Student: A loop tryptophan, followed by a histidine and a phenylalanine, stands out at this site on the bacterial 3-phenylpropionate/cinnamic acid dioxygenase ferredoxin subunit.

The target sequence is: MAWVRACGASEIKPGEAARIDADPPVAVFNVDGEFLATSDTCTHEESSLADGYVDGAQVECAWHFAKFCLRTGRALSLPATEDLTTYRVRVADDAVFVDI

The starting design, a 76-residue minibinder, is: SERELRREARRIAEEGERRGLPKPVRKIFEKFAEGRIPVARFEYILERFLERERARGNERVVRILEEMLRRLRRSR

The two are predicted to dock like this:
């Protein structure tokens, strides 16, 4: 496990997200100034949660409309059957770091 | 034609930020324009977006989605 610089904190506006090219891919979300990180892949390789509908601390996949809690990773609705992995996040020097 | 539909989707995606389209909407239009989403799947996704944007009161986005759905349905 290692802290990876994901992006500048200002690069993700509140209510938005960015995909981090890790293996597996990680998504970083800005929830009203709080940064949260989860696995980026929903159920298909083309389905990026960073491109989903973000509503508070929840995200909905745009392909299958499965909802997930960003704080716990818990799958909140079908068709999702597996929880997301969550990652620790730290903000330092106007940059977002994720413990991958 | 499907080609014309995908070309229109490209124009909408390119203008998306100026038109106020949410990121998930812009990304789906981009993928459809690139041929990565079948027409039937795109139609289904747009119907779900429409429900969401109506609930949010985003009339401009709703009109864009309704027009694209209308074109999709006419091209069958």
């Amino acid at each position: 496990m290692a802290w990876v610089r994901a992006c500048g904190a200002s690069e993700i506006k509140p209510g938005e997200a960015a995909r981090i090219d890790a293996d597996p891919p990680v998504a970083v979300f800005n929830v009203d100034g709080e940064f949260l990180a989860t696995s980026d892949t929903c159920t298909h390789e083309e389905s990026s949660l960073a491109d989903g509908y973000v509503d508070g601390a929840q995200v909905e996949c745009a392909w299958h409309f499965a909802k997930f809690c960003l704080r716990t990773g818990r799958a909140l609705s079908l068709p999702a059957t597996e929880d997301l992995t969550t990652y620790r996040v730290r903000v330092a020097d106007d940059a977002v770091f994720v413990d991958i | 034609s499907e080609r014309e539909l995908r070309r229109e989707a490209r124009r909408i995606a390119e203008e998306g930020e100026r038109r106020g389209l949410p990121k998930p909407v812009r990304k789906i239009f981009e993928k459809f324009a690139e041929g990565r989403i079948p027409v039937a799947r795109f139609e289904y996704i747009l119907e779900r977006f429409l429900e969401r944007e109506r609930a949010r009161g985003n009339e401009r986005v709703v009109r864009i989605l309704e027009e694209m759905l209308r074109r999709l349905r006419r091209s069958r």

Tutor: That is target W63, which shares the site with Y53, F65 and the acidic E46, D51 and E60. The binder faces them with helices 2 and 3 and the loop between. Every structure and binding outcome here comes from computation, with nothing measured.

Student: What does R36K+R52S+R56H do?

Tutor: It is predicted to impair binding severely. In the starting design, R52 on helix 3 lies against target Y53 and forms a salt bridge with target E60, while binder R36 and R56 only graze the surface. Serine cannot keep that bridge, a plausible cause, but the candidate has no reliable placement to inspect.

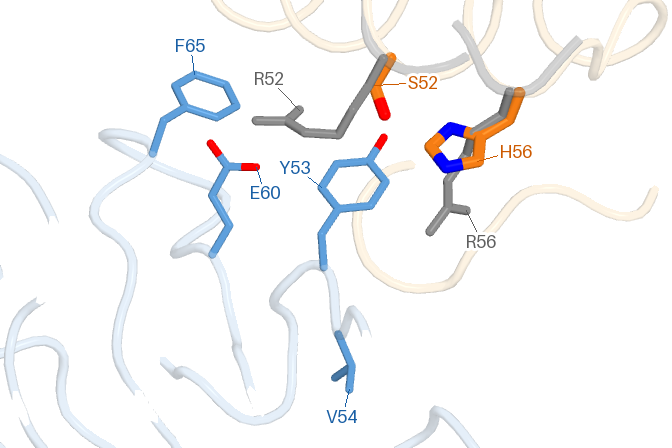
R52S and R56H are shown near target Y53, E60 and F65, with old side chains gray, new ones orange and target residues blue. Dashes in these pictures mark polar contacts in a single prediction; the text counts only contacts that most of the models share.

Student: And R52G alone?

Tutor: The calculation strongly disfavors it and finds no convincing complex. This isolates binder R52. Glycine removes the side chain that reaches target E60 and Y53, and may also loosen the helix.

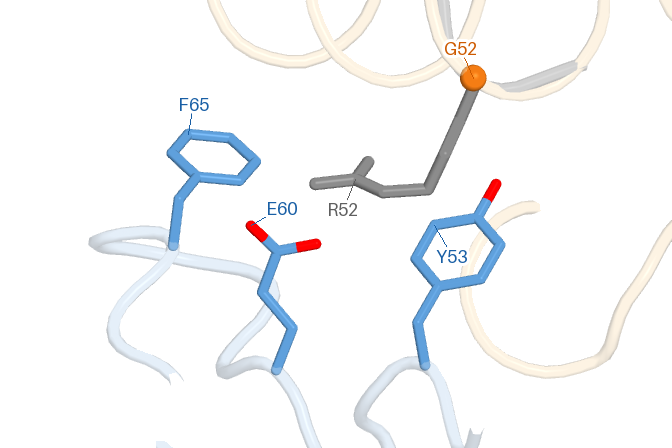
R52G is overlaid on the earlier pose beside target Y53, E60 and F65.

Student: What about P24W+R52F?

Tutor: That is a far poorer predicted binder, with no dependable pose. Binder P24, on helix 2, rests against target G52 and Y53, where tryptophan may be too large. Phenylalanine also cannot pair with target E60. Either edit could be responsible.

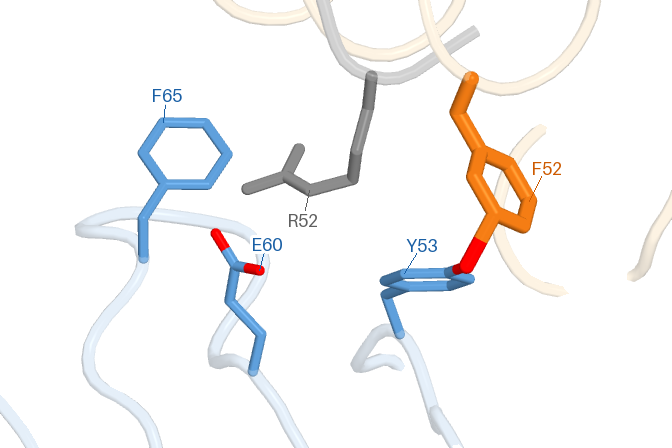
R52F appears with target Y53, E60 and F65.

Student: How does V25Q+R41Y+F49H fare?

Tutor: It is expected to enhance affinity greatly, and becomes the working design. On helix 2, V25 hardly reaches target Y53, whereas Q25 hydrogen-bonds to it. On helix 3, F49 simply lies against target Y53 and A62, while H49 hydrogen-bonds to Y53 and the A62 backbone and touches the target's Y53 and F65.

Binder Y41 stays against target W63, trading arginine's bond to that backbone for hydrogen bonds to target E45 and H64. Binder I28 and I45 also gain contact with W63, though binder K23 loses its backbone bonds to target A17 and A50. Better polar pairing probably helps, but no single edit can take the credit.

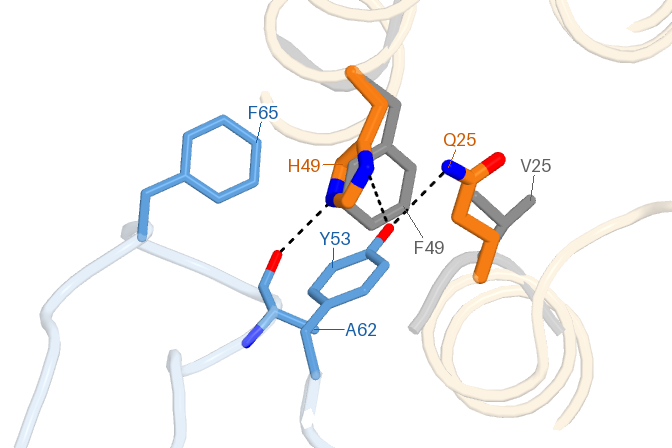
F49H and V25Q are shown near target Y53, A62 and F65, with the old binder overlaid on the new pose.

Student: What happens with H49L?

Tutor: Predicted binding is badly impaired, and no trustworthy placement emerges. Leucine is hydrophobic but cannot make histidine's hydrogen bonds to target Y53 and A62, which suggests that this spot needs a polar ring.

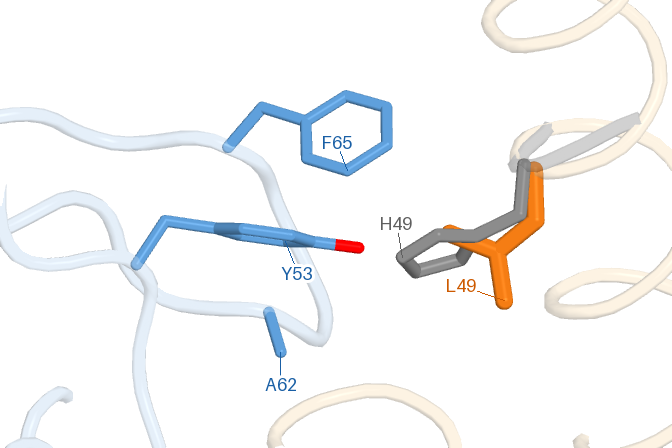
H49L is overlaid on the earlier pose among target Y53, A62 and F65.

Student: And I45V?

Tutor: The calculation favors it, so it joins the working design. This helix 3 residue touches target W63 before and after. Binder K31 gains a salt bridge to target E46 and contact with W63, while binder Y41 loses its bond to target E45. The smaller side chain may let the surfaces settle differently.

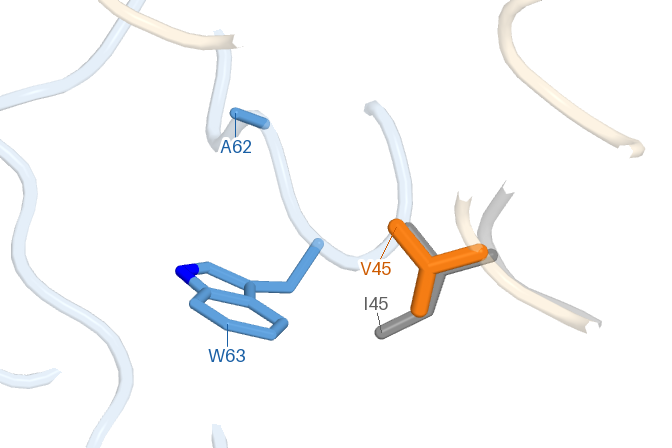
I45V is shown beside target A62 and W63.

Student: What of K31R+V45E+R52K?

Tutor: It is expected to reduce affinity sharply, leaving the pose uncertain. V45E puts a charge where valine meets target W63. The other edits keep their charges but change the geometry available for bridging target E46 and E60. Their effects cannot be separated.

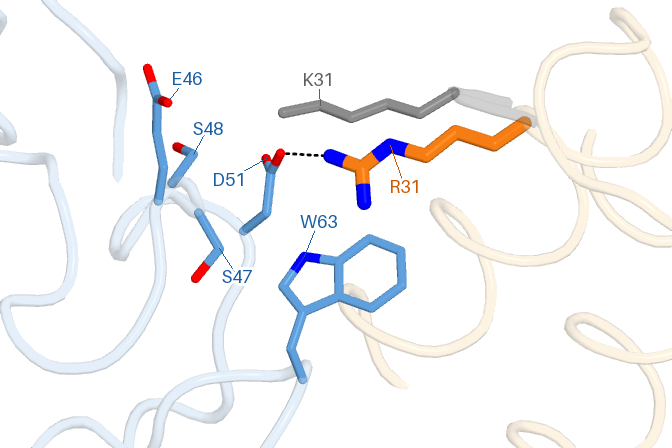
K31R appears near target E46, D51 and W63.

Student: How about Q25H+H49F?

Tutor: This candidate is strongly disfavored, with no credible docking. Binder Q25 and H49 both hydrogen-bond to target Y53. Phenylalanine cannot do so, and histidine may not match glutamine's reach.

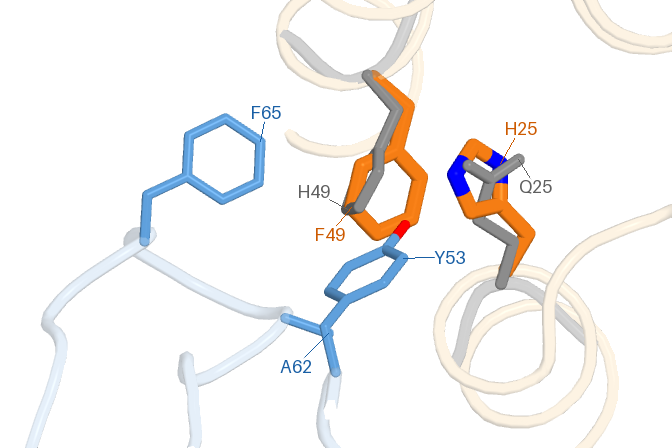
H49F and Q25H are overlaid on the earlier pose by target Y53, A62 and F65.

Student: And K23E+Q25R?

Tutor: It makes a much poorer predicted binder, whose position is unresolved. Binder K23 now only brushes target A17, A50 and D51, but glutamate there could repel D51. Arginine might also be too long to preserve glutamine's bond to target Y53.

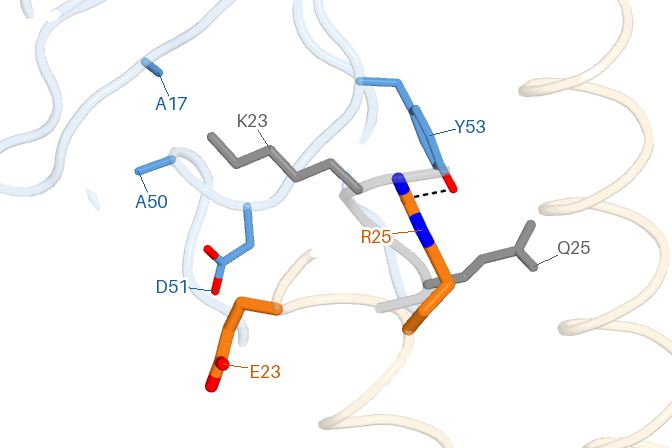
Q25R and K23E are shown with target A17, A50, D51 and Y53.

Student: What does K23Y+R48I give?

Tutor: A large predicted loss of affinity. Binder R48, on helix 3, leans on target F65, which a shorter, branched isoleucine may miss. Tyrosine adds bulk near target D51. Without a reliable complex, both explanations remain guesses.

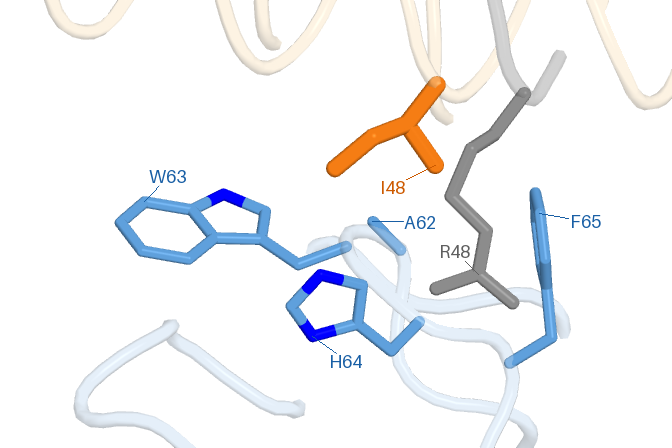
R48I appears beside target W63, H64 and F65.

Student: What about Y41Q+V45I+H49F?

Tutor: It is heavily disfavored by the calculation. Binder F49 still touches target Y53 and F65 but lacks histidine's hydrogen bonds. Binder Y41 engages target H44 in the working design, and Q41 bonds to target H64 instead. Binder I45 still meets target W63, yet binder K31 lets go of target E46, undoing a gain that comes with valine.

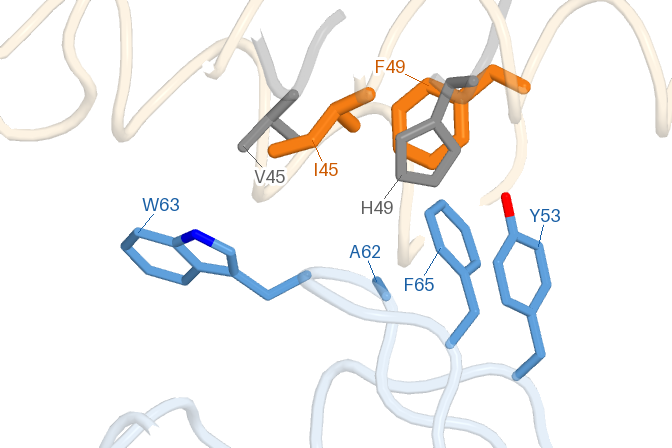
H49F and V45I are shown with target Y53, A62, W63 and F65.

Student: And S75N?

Tutor: Predicted binding is essentially unchanged. Neither side chain at this helix 4 position makes lasting contact with the target, and the working design keeps serine.

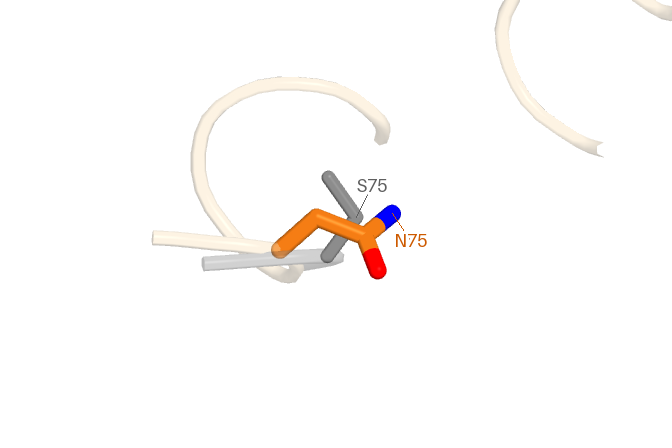
S75N is shown with no target residue close enough to draw.

Student: How does P24Y+I28E+R52H do?

Tutor: It is predicted to impair binding greatly, and yields no settled pose. Tyrosine may crowd proline's place against target D51, G52 and Y53. Glutamate brings charge to where binder I28, on helix 2, meets target A62 and W63. Histidine is unlikely to maintain the bridge to target E60.

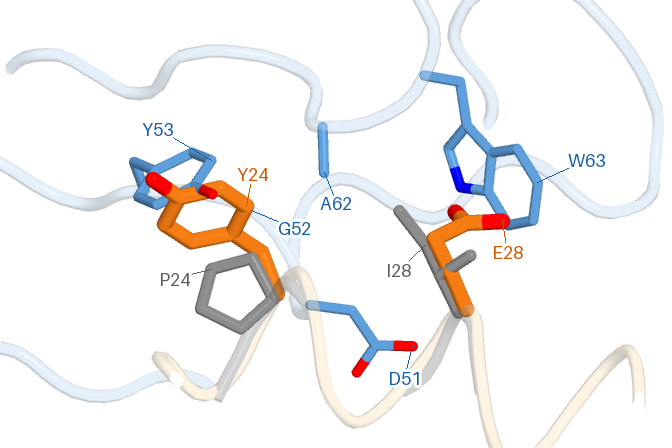
P24Y and I28E are overlaid on the earlier pose near target G52, Y53, A62 and W63.

Student: What about R36K+H49M?

Tutor: Affinity is expected to fall steeply, with no clear binding arrangement. The binder's loop residue R36 now forms a salt bridge with target E46, which lysine might retain. Methionine cannot reproduce histidine's bonds to target Y53 and A62, so it is the likelier cause, given H49L.

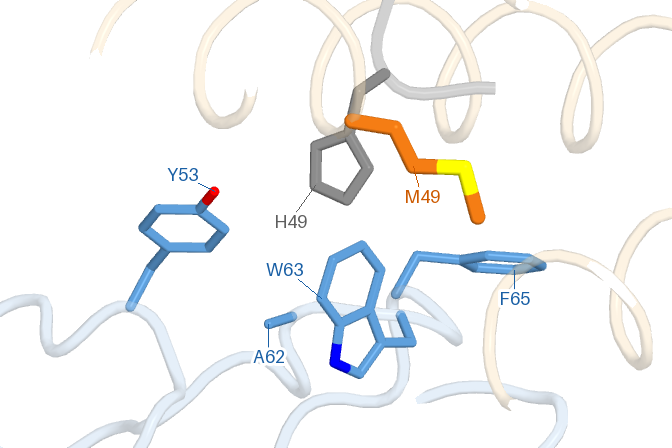
H49M appears among target Y53, A62, W63 and F65.

Student: And P24S+V45K?

Tutor: The calculation strongly disfavors this pair and cannot place it reliably. Serine gives up proline's rigid ring against target G52 and Y53, and lysine brings length and charge to valine's contact with target W63. Either could spoil the fit.

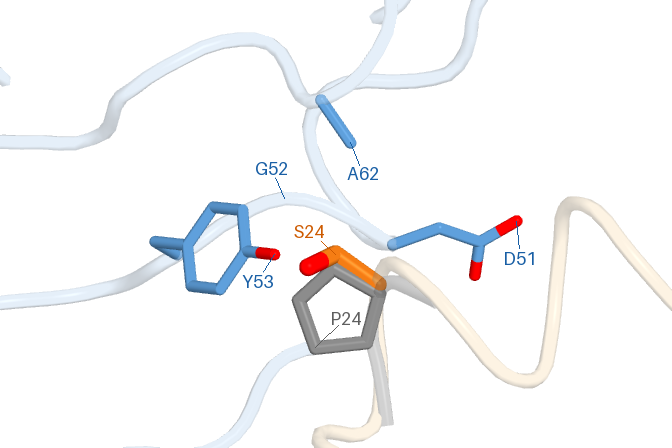
P24S is overlaid on the earlier pose beside target D51, G52 and Y53.

Student: What does I37V+R48M do?

Tutor: It gives a better predicted binder, and both edits enter the working design. In the loop, V37 keeps isoleucine's contact with target W63. Where binder R48 rests only on target F65, M48 lies along target W63, H64 and F65. A flexible, nonpolar chain plausibly suits that aromatic stretch, though neither edit is assessed alone.

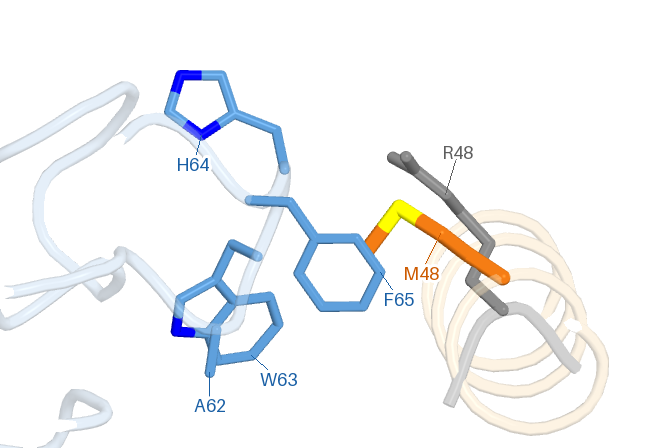
R48M is shown beside target W63, H64 and F65.

Student: How about K31F+H49V?

Tutor: That is expected to reduce affinity drastically, and no dependable complex forms in the prediction. Binder K31, on helix 2, now bridges target E46 and D51, which phenylalanine cannot do. Valine lacks the ring and polar atoms that binder H49 offers target Y53 and A62.

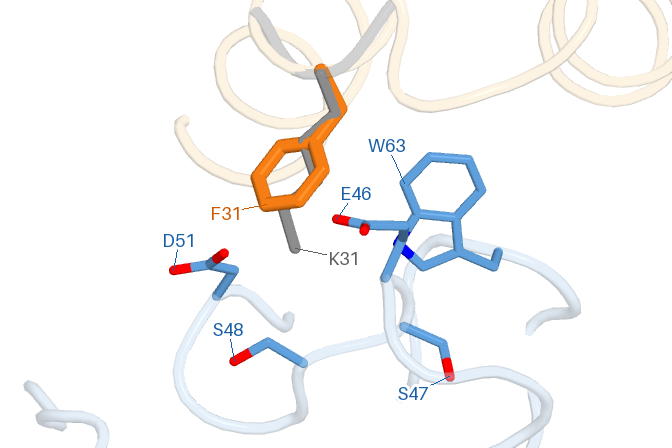
K31F is overlaid on the earlier pose near target E46, D51 and W63.

Student: And P24R+R36L+V45A?

Tutor: It is a far poorer predicted binder. Binder R24 adds hydrogen bonds to the backbone of target D51 and G52, but L36 loses the bridge to target E46, and A45 leaves target W63 and only skims F65. Binder K27, I28 and K31 lose contacts too. The gains, including some along helix 3, apparently do not compensate.

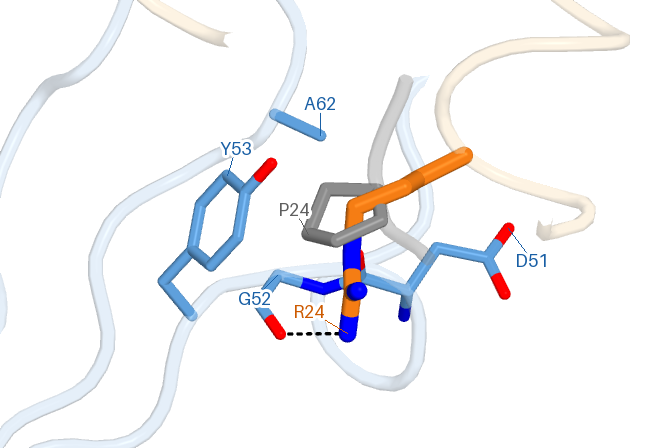
P24R appears with target D51, G52 and Y53.

Student: Which design comes out best overall?

Tutor: The one carrying V25Q+I37V+R41Y+I45V+R48M+F49H, a far better predicted binder than the start, with a confidently modelled interface.

Its sequence is: SERELRREARRIAEEGERRGLPKPQRKIFEKFAEGRVPVAYFEYVLEMHLERERARGNERVVRILEEMLRRLRRSR

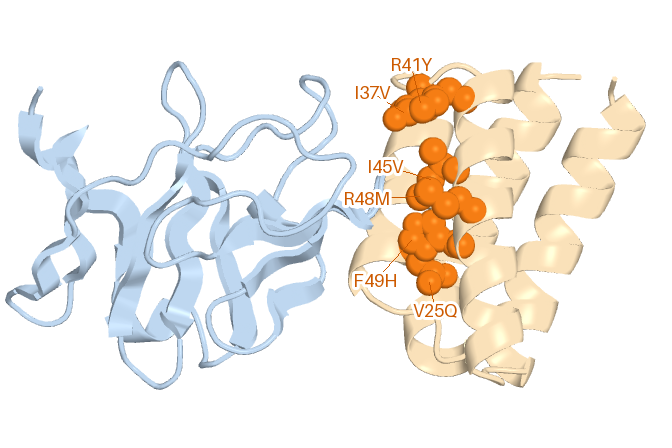
The final complex shows the target in pale blue and the binder in pale orange, with side chains that differ from the start as orange spheres.

Student: So what does this target want from a binder?

Tutor: The predictions favor a largely nonpolar surround for target W63, supplied by binder I28, V37, Y41, V45 and M48, with valine preferred over isoleucine at 45. At target Y53 they favor hydrogen-bonding partners, binder Q25 and especially H49, with compact P24 alongside. They also favor positive side chains facing the acids: binder K31 for target E46 and D51, binder R36 for E46, and binder R52 for E60.

The clearest things to avoid are leucine at binder position 49 and glycine at 52, each disfavored alone, and every other candidate that replaces H49 or R52 is also a poorer predicted binder. Charges at binder positions 28 or 45 and replacements for P24 or K31 look unfavorable too, although that evidence comes only from combined edits.